# Mutational analysis of a minibinder against the glycine cleavage system H protein

The target was the glycine cleavage system H protein.

Target sequence: MKIDQNARYTKTHEWARKEDDVFVIGISDYAQSTLSDIVYVELPEVGDEIIGGDQFGVVESVKAAADVFSPLSGEVVAINEALEDAPEVVNSDAFGDGWLIKIKAGDETEWDTLLTPEDYQQVIETESE

Starting binder sequence: STLPEEQRLLASLLRQKARIRKQIAAAFLNGPEGEDRDGVLRPLYAELRKVMKKVRITRKRIKALEREIAANQ

The two are predicted to dock like this:
């Protein structure tokens, strides 16, 4: 199970990573492995305002559908349009090309409330029992 | 194309989405399990992705047409 050391996490298995002046958001390697083969991703539109803790999208596999919640509040500045044609990239590269959205954060102090990689390791160890 | 034409296209695409979603839900609720369910679901999700790509394109066209109409007022 991979954990990106430069990201921070939610208890619902989303990650955020700061890149320049935006935050990149996706689901963790643990989340994609639990879902199995991802066949569909529903994302917001560029320009949408999202609130930390609220659902912004859905990830669906042949096994289950999972709501995806934002780690941070902000404006959507990009969506990963490649996932329309190749949703399986979320399985193969959850922390890289499998990103979902990029936001410009309204309140960067929310970052300090997110789980560190070490704290997230504890979450997935507890759930994988 | 005109704004009413694009709006009618969008409505048709959203009906297709709803129909595919019902088939997906039925497969989970009453369909086979394991590999057999996978084989039923994958084509449905492939179709759903194609429809939703068209929805996104059509929504962009509608927004562009609405801006043109507003600019002429």
């Amino acid at each position: 199970m991979k954990i990106d050391q430069n990201a921070r996490y939610t208890k619902t298995h989303e990650w955020a990573r700061k890149e320049d002046d935006v935050f990149v958001i996706g689901i963790s390697d643990y989340a994609q492995s639990t879902l199995s083969d991802i066949v569909y991703v529903e994302l917001p539109e560029v320009g949408d305002e999202i609130i930390g803790g609220d659902q912004f999208g859905v990830v669906e596999s042949v096994k289950a559908a999972a709501d995806v919640f934002s780690p941070l509040s902000g404006e959507v500045v990009a969506i990963n349009e490649a996932l329309e044609d190749a949703p399986e990239v979320v399985n193969s590269d959850a922390f890289g090309d499998g990103w979902l959205i990029k936001i410009k954060a309204g309140d960067e102090t929310e970052w300090d409330t997110l789980l560190t990689p070490e704290d997230y390791q504890q979450v997935i160890e507890t759930e994988s029992e | 194309s005109t704004l009413p034409e694009e709006q009618r296209l969008l409505a048709s695409l959203l009906r297709q989405k709803a129909r595919i979603r019902k088939q997906i839900a039925a497969a989970f609720l009453n369909g086979p399990e394991g590999e057999d369910r996978d084989g039923v679901l994958r084509p449905l999700y492939a179709e759903l992705r194609k429809v939703m790509k068209k929805v996104r394109i059509t929504r962009k066209r509608i927004k562009a047409l609405e801006r043109e109409i507003a600019a002429n007022q």

Every structure and binding effect described here was predicted by computation, and none was measured.

## Contacts around the target's loops and acidic residues

The F28Y/R42H mutant looked like a large step backward from the starting design in predicted binding. Binder F28, in helix 1, had rested against target loop residues V62 and K63, while binder R42, in helix 2, had formed a salt bridge with target D37. The mutant could not be placed reliably. A mostly neutral histidine would probably lose that bridge, although either mutation could have been responsible.

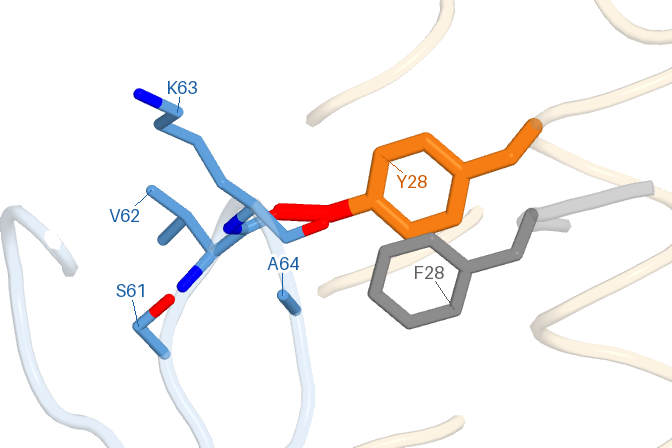
The F28Y site with target S61, V62, K63 and A64, showing the old side chain in gray, the new one in orange and target residues in blue. In every panel, a dashed line is a polar contact in that particular model; the text follows the consensus of the predictions, so the two can differ.

For mutant R37K/K53L, predicted target binding was greatly diminished. Binder R37 had only grazed target V62 and K63, whereas binder K53 had paired with target D85. No dependable complex emerged, but leucine cannot form a salt bridge, which suggested one cost.

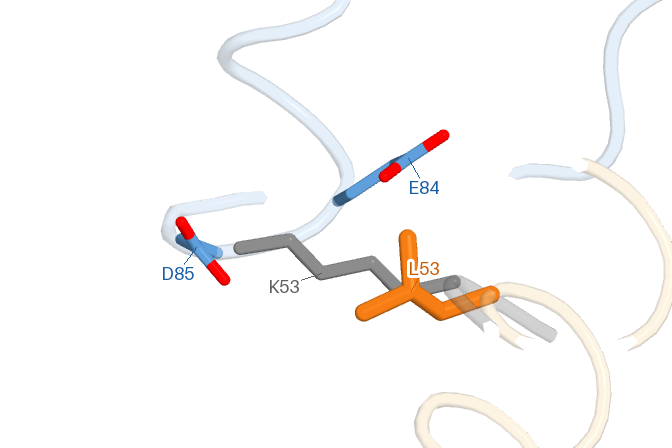
Binder mutation K53L beside target E84 and D85.

With F28Q/Y45W, the binder was predicted to hold the target far less firmly. Binder Y45, in helix 2, had lain against target V39, Y40 and E60 and hydrogen-bonded to E60. Tryptophan is bulkier and lacks the hydroxyl, while glutamine removed the binder's ring beside target V62. Either could have spoiled the fit, though the new contacts were unresolved.

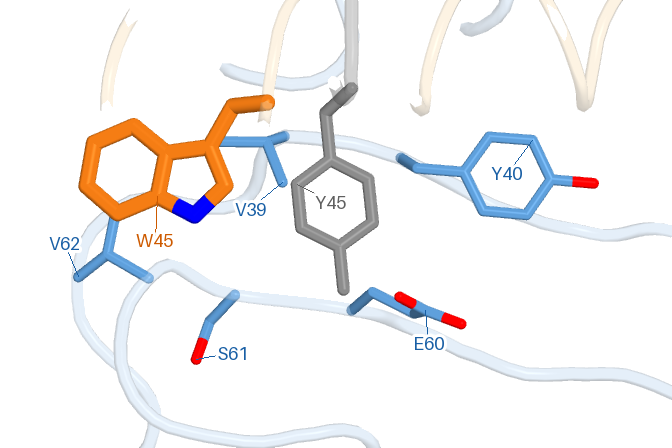
Binder mutation Y45W with target V39, Y40, E60, S61 and V62.

The D38M/K53H mutant appeared to be a step backward in modelled binding. Binder D38, in helix 2, had contacted target V62, and binder K53 had bridged to target D85. The mutant's position was uncertain; a weakened charge pair at D85 was one plausible contribution.

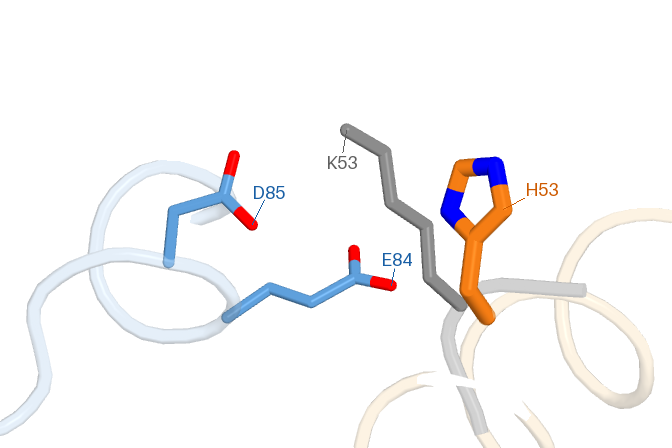
Binder mutation K53H near target E84 and D85.

In mutant R37F/R42F, computed target binding was diminished. Two binder arginines gave way to uncharged rings, one at the fringe of target V62 and K63 and the other opposite target D37. No binding mode was established, but phenylalanine could offer D37 neither a salt bridge nor a conventional hydrogen bond. The starting design remained the running best.

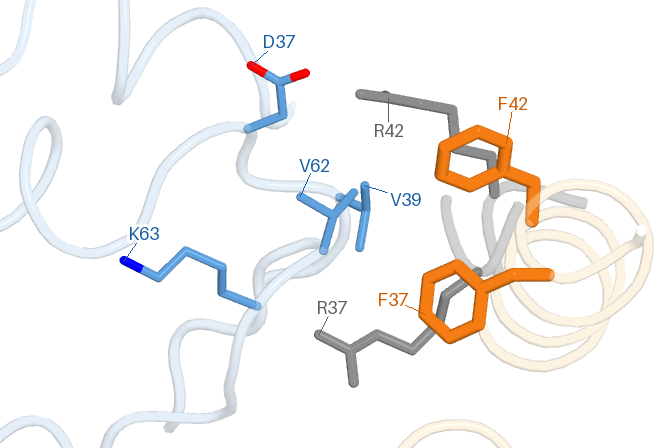
Binder mutations R37F/R42F with target D37, V39, V62 and K63.

With D38E/E66K, the binder was predicted to hold the target more firmly, and this mutant became the running best. Binder E38 kept the contact with target V62 but lay near the like charge of target D37. Binder position 66 had no stable contact before or after, and binder K63 lost its salt bridge to target E45. These contacts did not explain the gain.

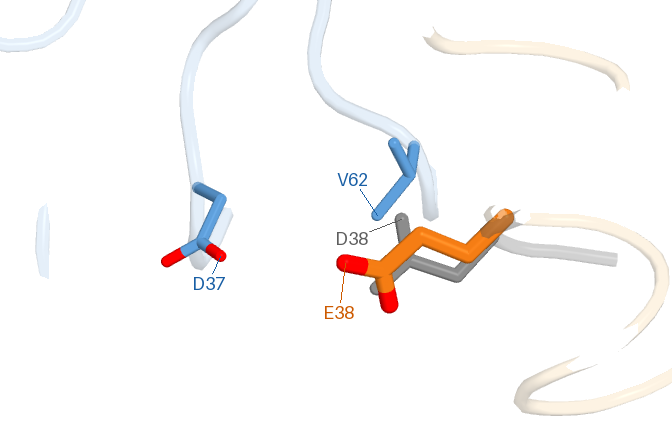
Binder mutation D38E beside target D37 and V62.

## The target's strands and their flanks

The R21N/K63I mutant looked like a major setback in predicted affinity relative to the running best. Binder R21, in helix 1, had formed salt bridges with target strand residues E42 and E60, while binder K63 only brushed target V46. The complex was poorly defined, but a short, neutral asparagine was unlikely to replace arginine at this acidic pair.

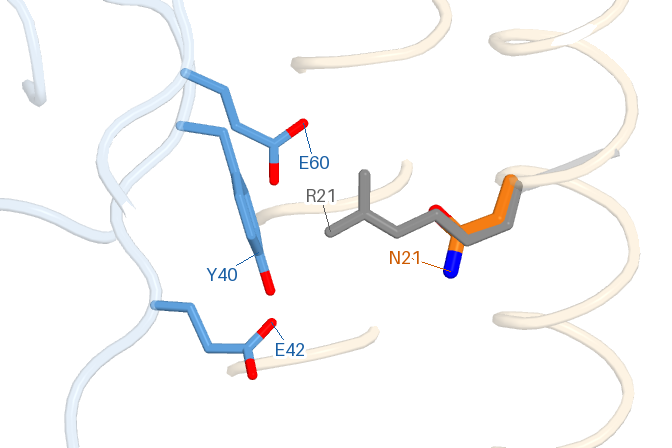
Binder mutation R21N, overlaid on the earlier design's pose, with target Y40, E42 and E60.

For mutant Y45F/R56H, modelled target binding fell sharply, and no reliable placement was found. Phenylalanine kept the ring of binder Y45 but lacked the hydroxyl for bonding to target E60. Binder R56, in helix 2, had bridged to target E81 and E84, a role histidine would probably fill poorly. The two effects could not be separated.

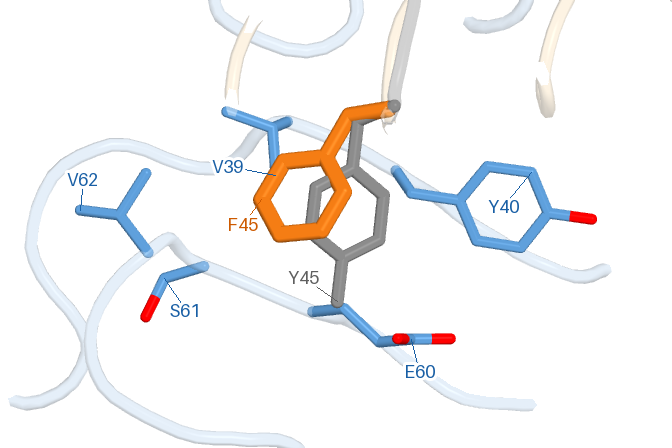
Binder mutation Y45F, superposed on the earlier design's pose, with target V39, Y40, E60 and V62.

With R42E/L48V, the binder was expected to hold the target much less firmly. Binder R42 had touched target V62 and paired with target D37, and binder L48, in helix 2, had leaned on target Y40. Although the new geometry was uncertain, glutamate could have repelled D37, and the shorter valine could have fallen short of Y40.

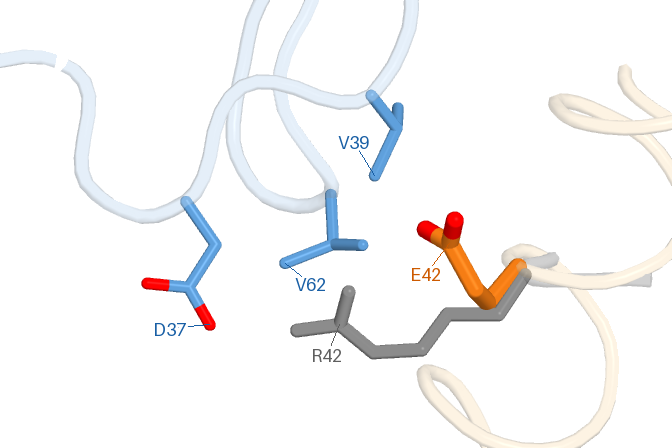
Binder mutation R42E, placed on the earlier design's pose, with target D37, V39 and V62.

The L41F/L48S mutant appeared far worse in computed binding and had no well-defined position on the target. The binder leucines had made hydrophobic contacts, L41 with target V62 and L48 with target Y40. A rigid ring may have crowded the first site, and a small, polar serine may have left the second uncovered.

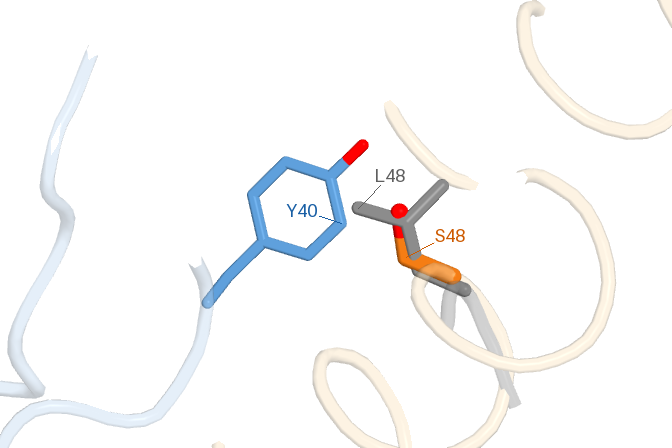
Binder mutation L48S, overlaid on the earlier design's pose, beside target Y40.

In mutant F28V/K53R, predicted target binding was reduced. Binder F28 had lightly touched target S61, V62 and K63, whereas V28 made no lasting contact. Binder R53 retained the salt bridge to target D85 but not lysine's packing against target E84, and binder R42 lost contact with target V62. Keeping the charge pair apparently did not offset the poorer packing.

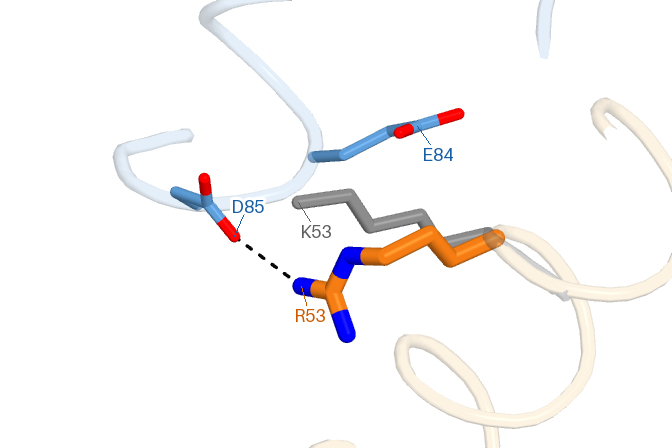
Binder mutation K53R with target E84 and D85.

With F28M/R42Y, the binder held the target more firmly in the predictions, and both mutations were carried into the running best. Binder M28 settled against target V62, which F28 had only skimmed. Binder Y42 exchanged the salt bridge with target D37 for a hydrogen bond and lay against target V39 as well as V62. Tyrosine may have suited this mixed surface by combining a ring with a hydroxyl, which the earlier histidine and phenylalanine lacked, but neither mutation was tested alone.

Elsewhere, binder R59 gained packing against target E45. Binder E38 and R56 lost packing against target V62 and E84, respectively, and binder K60 lost a salt bridge to target E81.

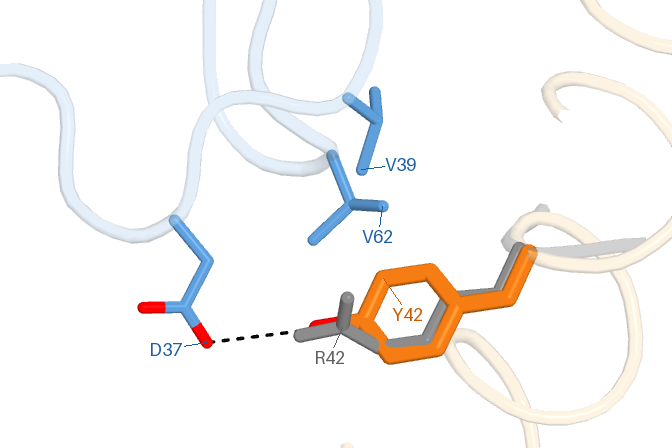
Binder mutation R42Y with target D37, V39 and V62.

The E38M/L48M mutant looked like a large step backward in predicted binding. Binder position 38 had no persistent contact in either form, but M48 met target V39 where L48 had met target Y40, and the binder shifted. Binder L41 and Y42 lost their packing against target V62, and Y42 also left target V39. A new salt bridge from binder K53 to target E84 seemingly could not compensate.

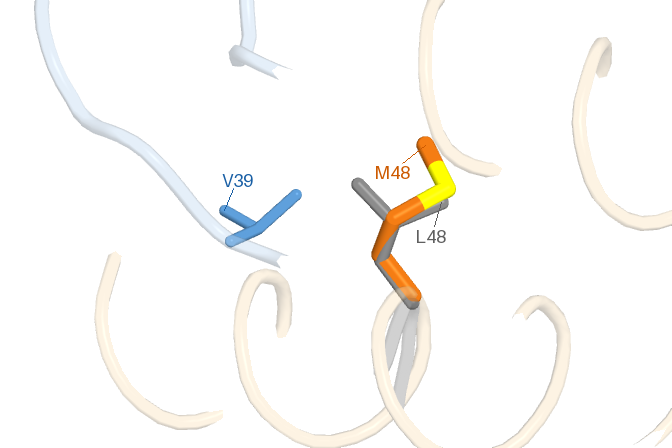
Binder mutation L48M beside target V39, with the old binder superposed on the new pose.

## The binder's loop and second helix

For mutant G31M/K60I, computed target binding was enhanced, making it the running best. Neither binder position 31, in the loop, nor position 60, in helix 2, contacted the target consistently before or after, and binder R59 lost its packing against target E45. The contacts left the improvement unexplained.

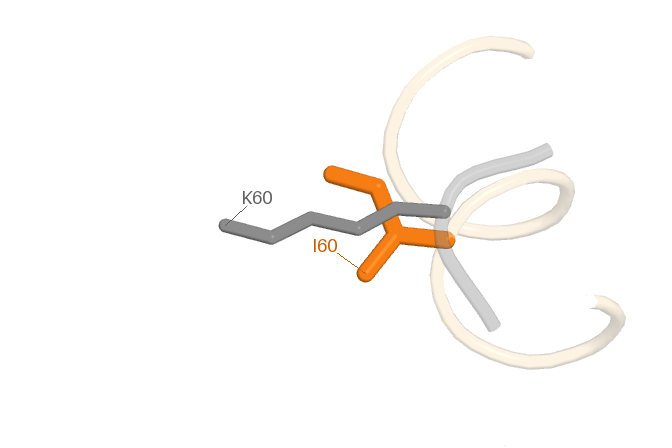
Binder mutation K60I, with no target residue near enough to be drawn.

With E33P/R49M, the binder was predicted to hold the target less firmly. Binder R49 had hydrogen-bonded to the backbone of target V39 and E84 while lying against target Y40, E84 and P87. M49 kept only the packing with Y40 and E84, and in the binder's loop, P33 lost a glancing contact with target K63. Binder K17 gained a salt bridge to target E42 and binder E38 regained target V62, but the missing backbone bonds plausibly mattered more.

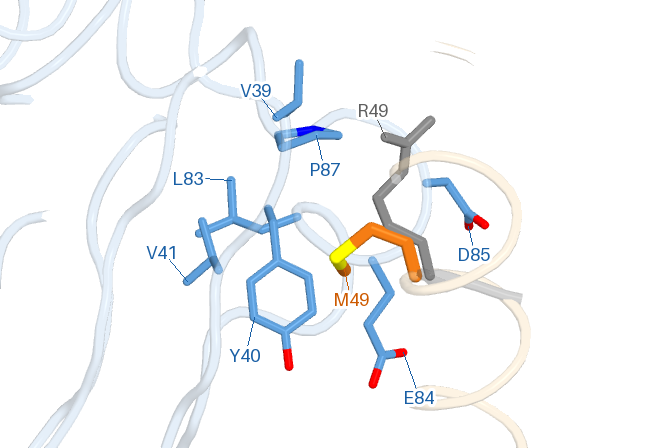
Binder mutation R49M among target residues including V39, Y40, E84 and P87.

The Y42R/L48R mutant appeared to be a severe setback in modelled binding, and its interface could not be resolved. It restored arginine where binder Y42 had engaged target D37, V39 and V62, and introduced a charge where binder L48 had covered target Y40. Arginine had been accommodated at position 42 earlier, so position 48 was the likelier source of the disruption.

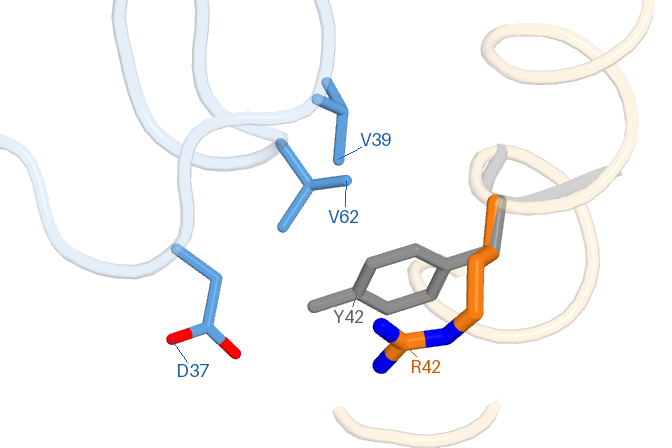
Binder mutation Y42R, placed on the earlier design's pose, with target D37, V39 and V62.

In mutant R49W/R56N, predicted target binding was strongly diminished, with no trustworthy complex. Tryptophan probably could not reproduce the bonds from binder R49 to the backbone of target V39 and E84. Asparagine lacked the reach and charge with which binder R56 had paired with target E81 and E84.

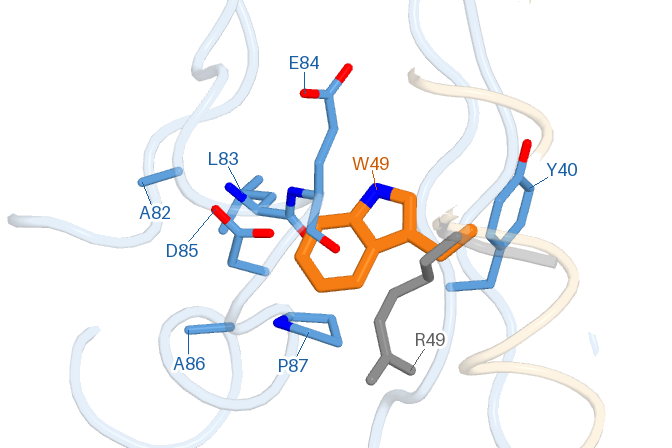
Binder mutation R49W, overlaid on the earlier design's pose, with target residues including Y40, E84 and P87.

With R56A/K63H, the binder was expected to hold the target far less firmly. Neither new residue kept a stable contact, so the salt bridges from binder R56 to target E81 and E84, and from binder K63 to target E45, disappeared. Binder M28 also left target V62, and binder R49 lost its bond to the target E84 backbone. New packing of binder E38 against target V62 and binder Y42 against target D37 apparently fell well short of replacing them.

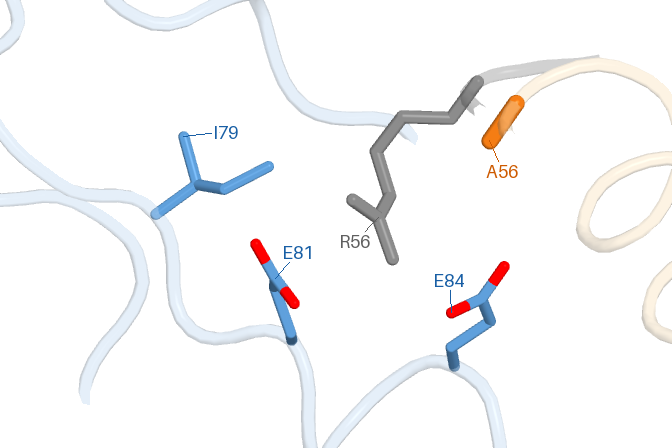
Binder mutation R56A with target I79, E81 and E84.

## The interface as a whole

The best design overall carried D38E/E66K, F28M/R42Y and G31M/K60I. Its predicted binding was far better than that of the starting design, and its interface was modelled with confidence.

Final binder sequence: STLPEEQRLLASLLRQKARIRKQIAAAMLNMPEGEDREGVLYPLYAELRKVMKKVRITRIRIKALKREIAANQ

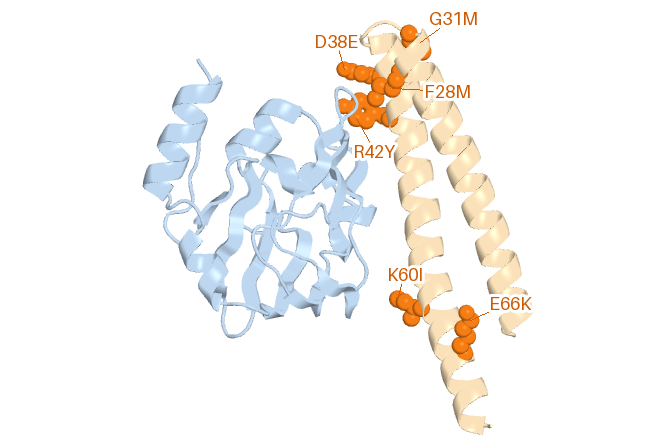
The final complex, with the target in pale blue, the binder in pale orange and side chains that differ from the start as orange spheres.

Because mutations were made in pairs, preferences at single positions remained inferences. The predictions favored a hydrophobic center, with binder M28 and L41 against target V62 and binder L48 and M52 against target Y40. They also favored side chains that both packed and hydrogen-bonded: binder Y42 to target D37, binder Y45 to target E60, and binder R49 to the backbone of target V39 and E84. Binder R37 added a bond to the target V62 backbone.

Around this center, the predictions favored long, positive side chains facing the target's acids. Binder R21 paired with target E60, binder K53 with target D85, binder R56 with target E81 and E84, and binder R59 and K63 with target E45. The retained binder residues M31, E38, I60 and K66 had no clear role in the final contacts.

The predictions disfavored mutants that removed the charge at binder positions 21, 49, 53 or 56, placed an acid at position 42, or exchanged Y45 for another aromatic residue. Every mutant that replaced binder L48, whether with a smaller, polar, flexible or charged side chain, was also predicted to bind far worse, which argued for keeping leucine against target Y40.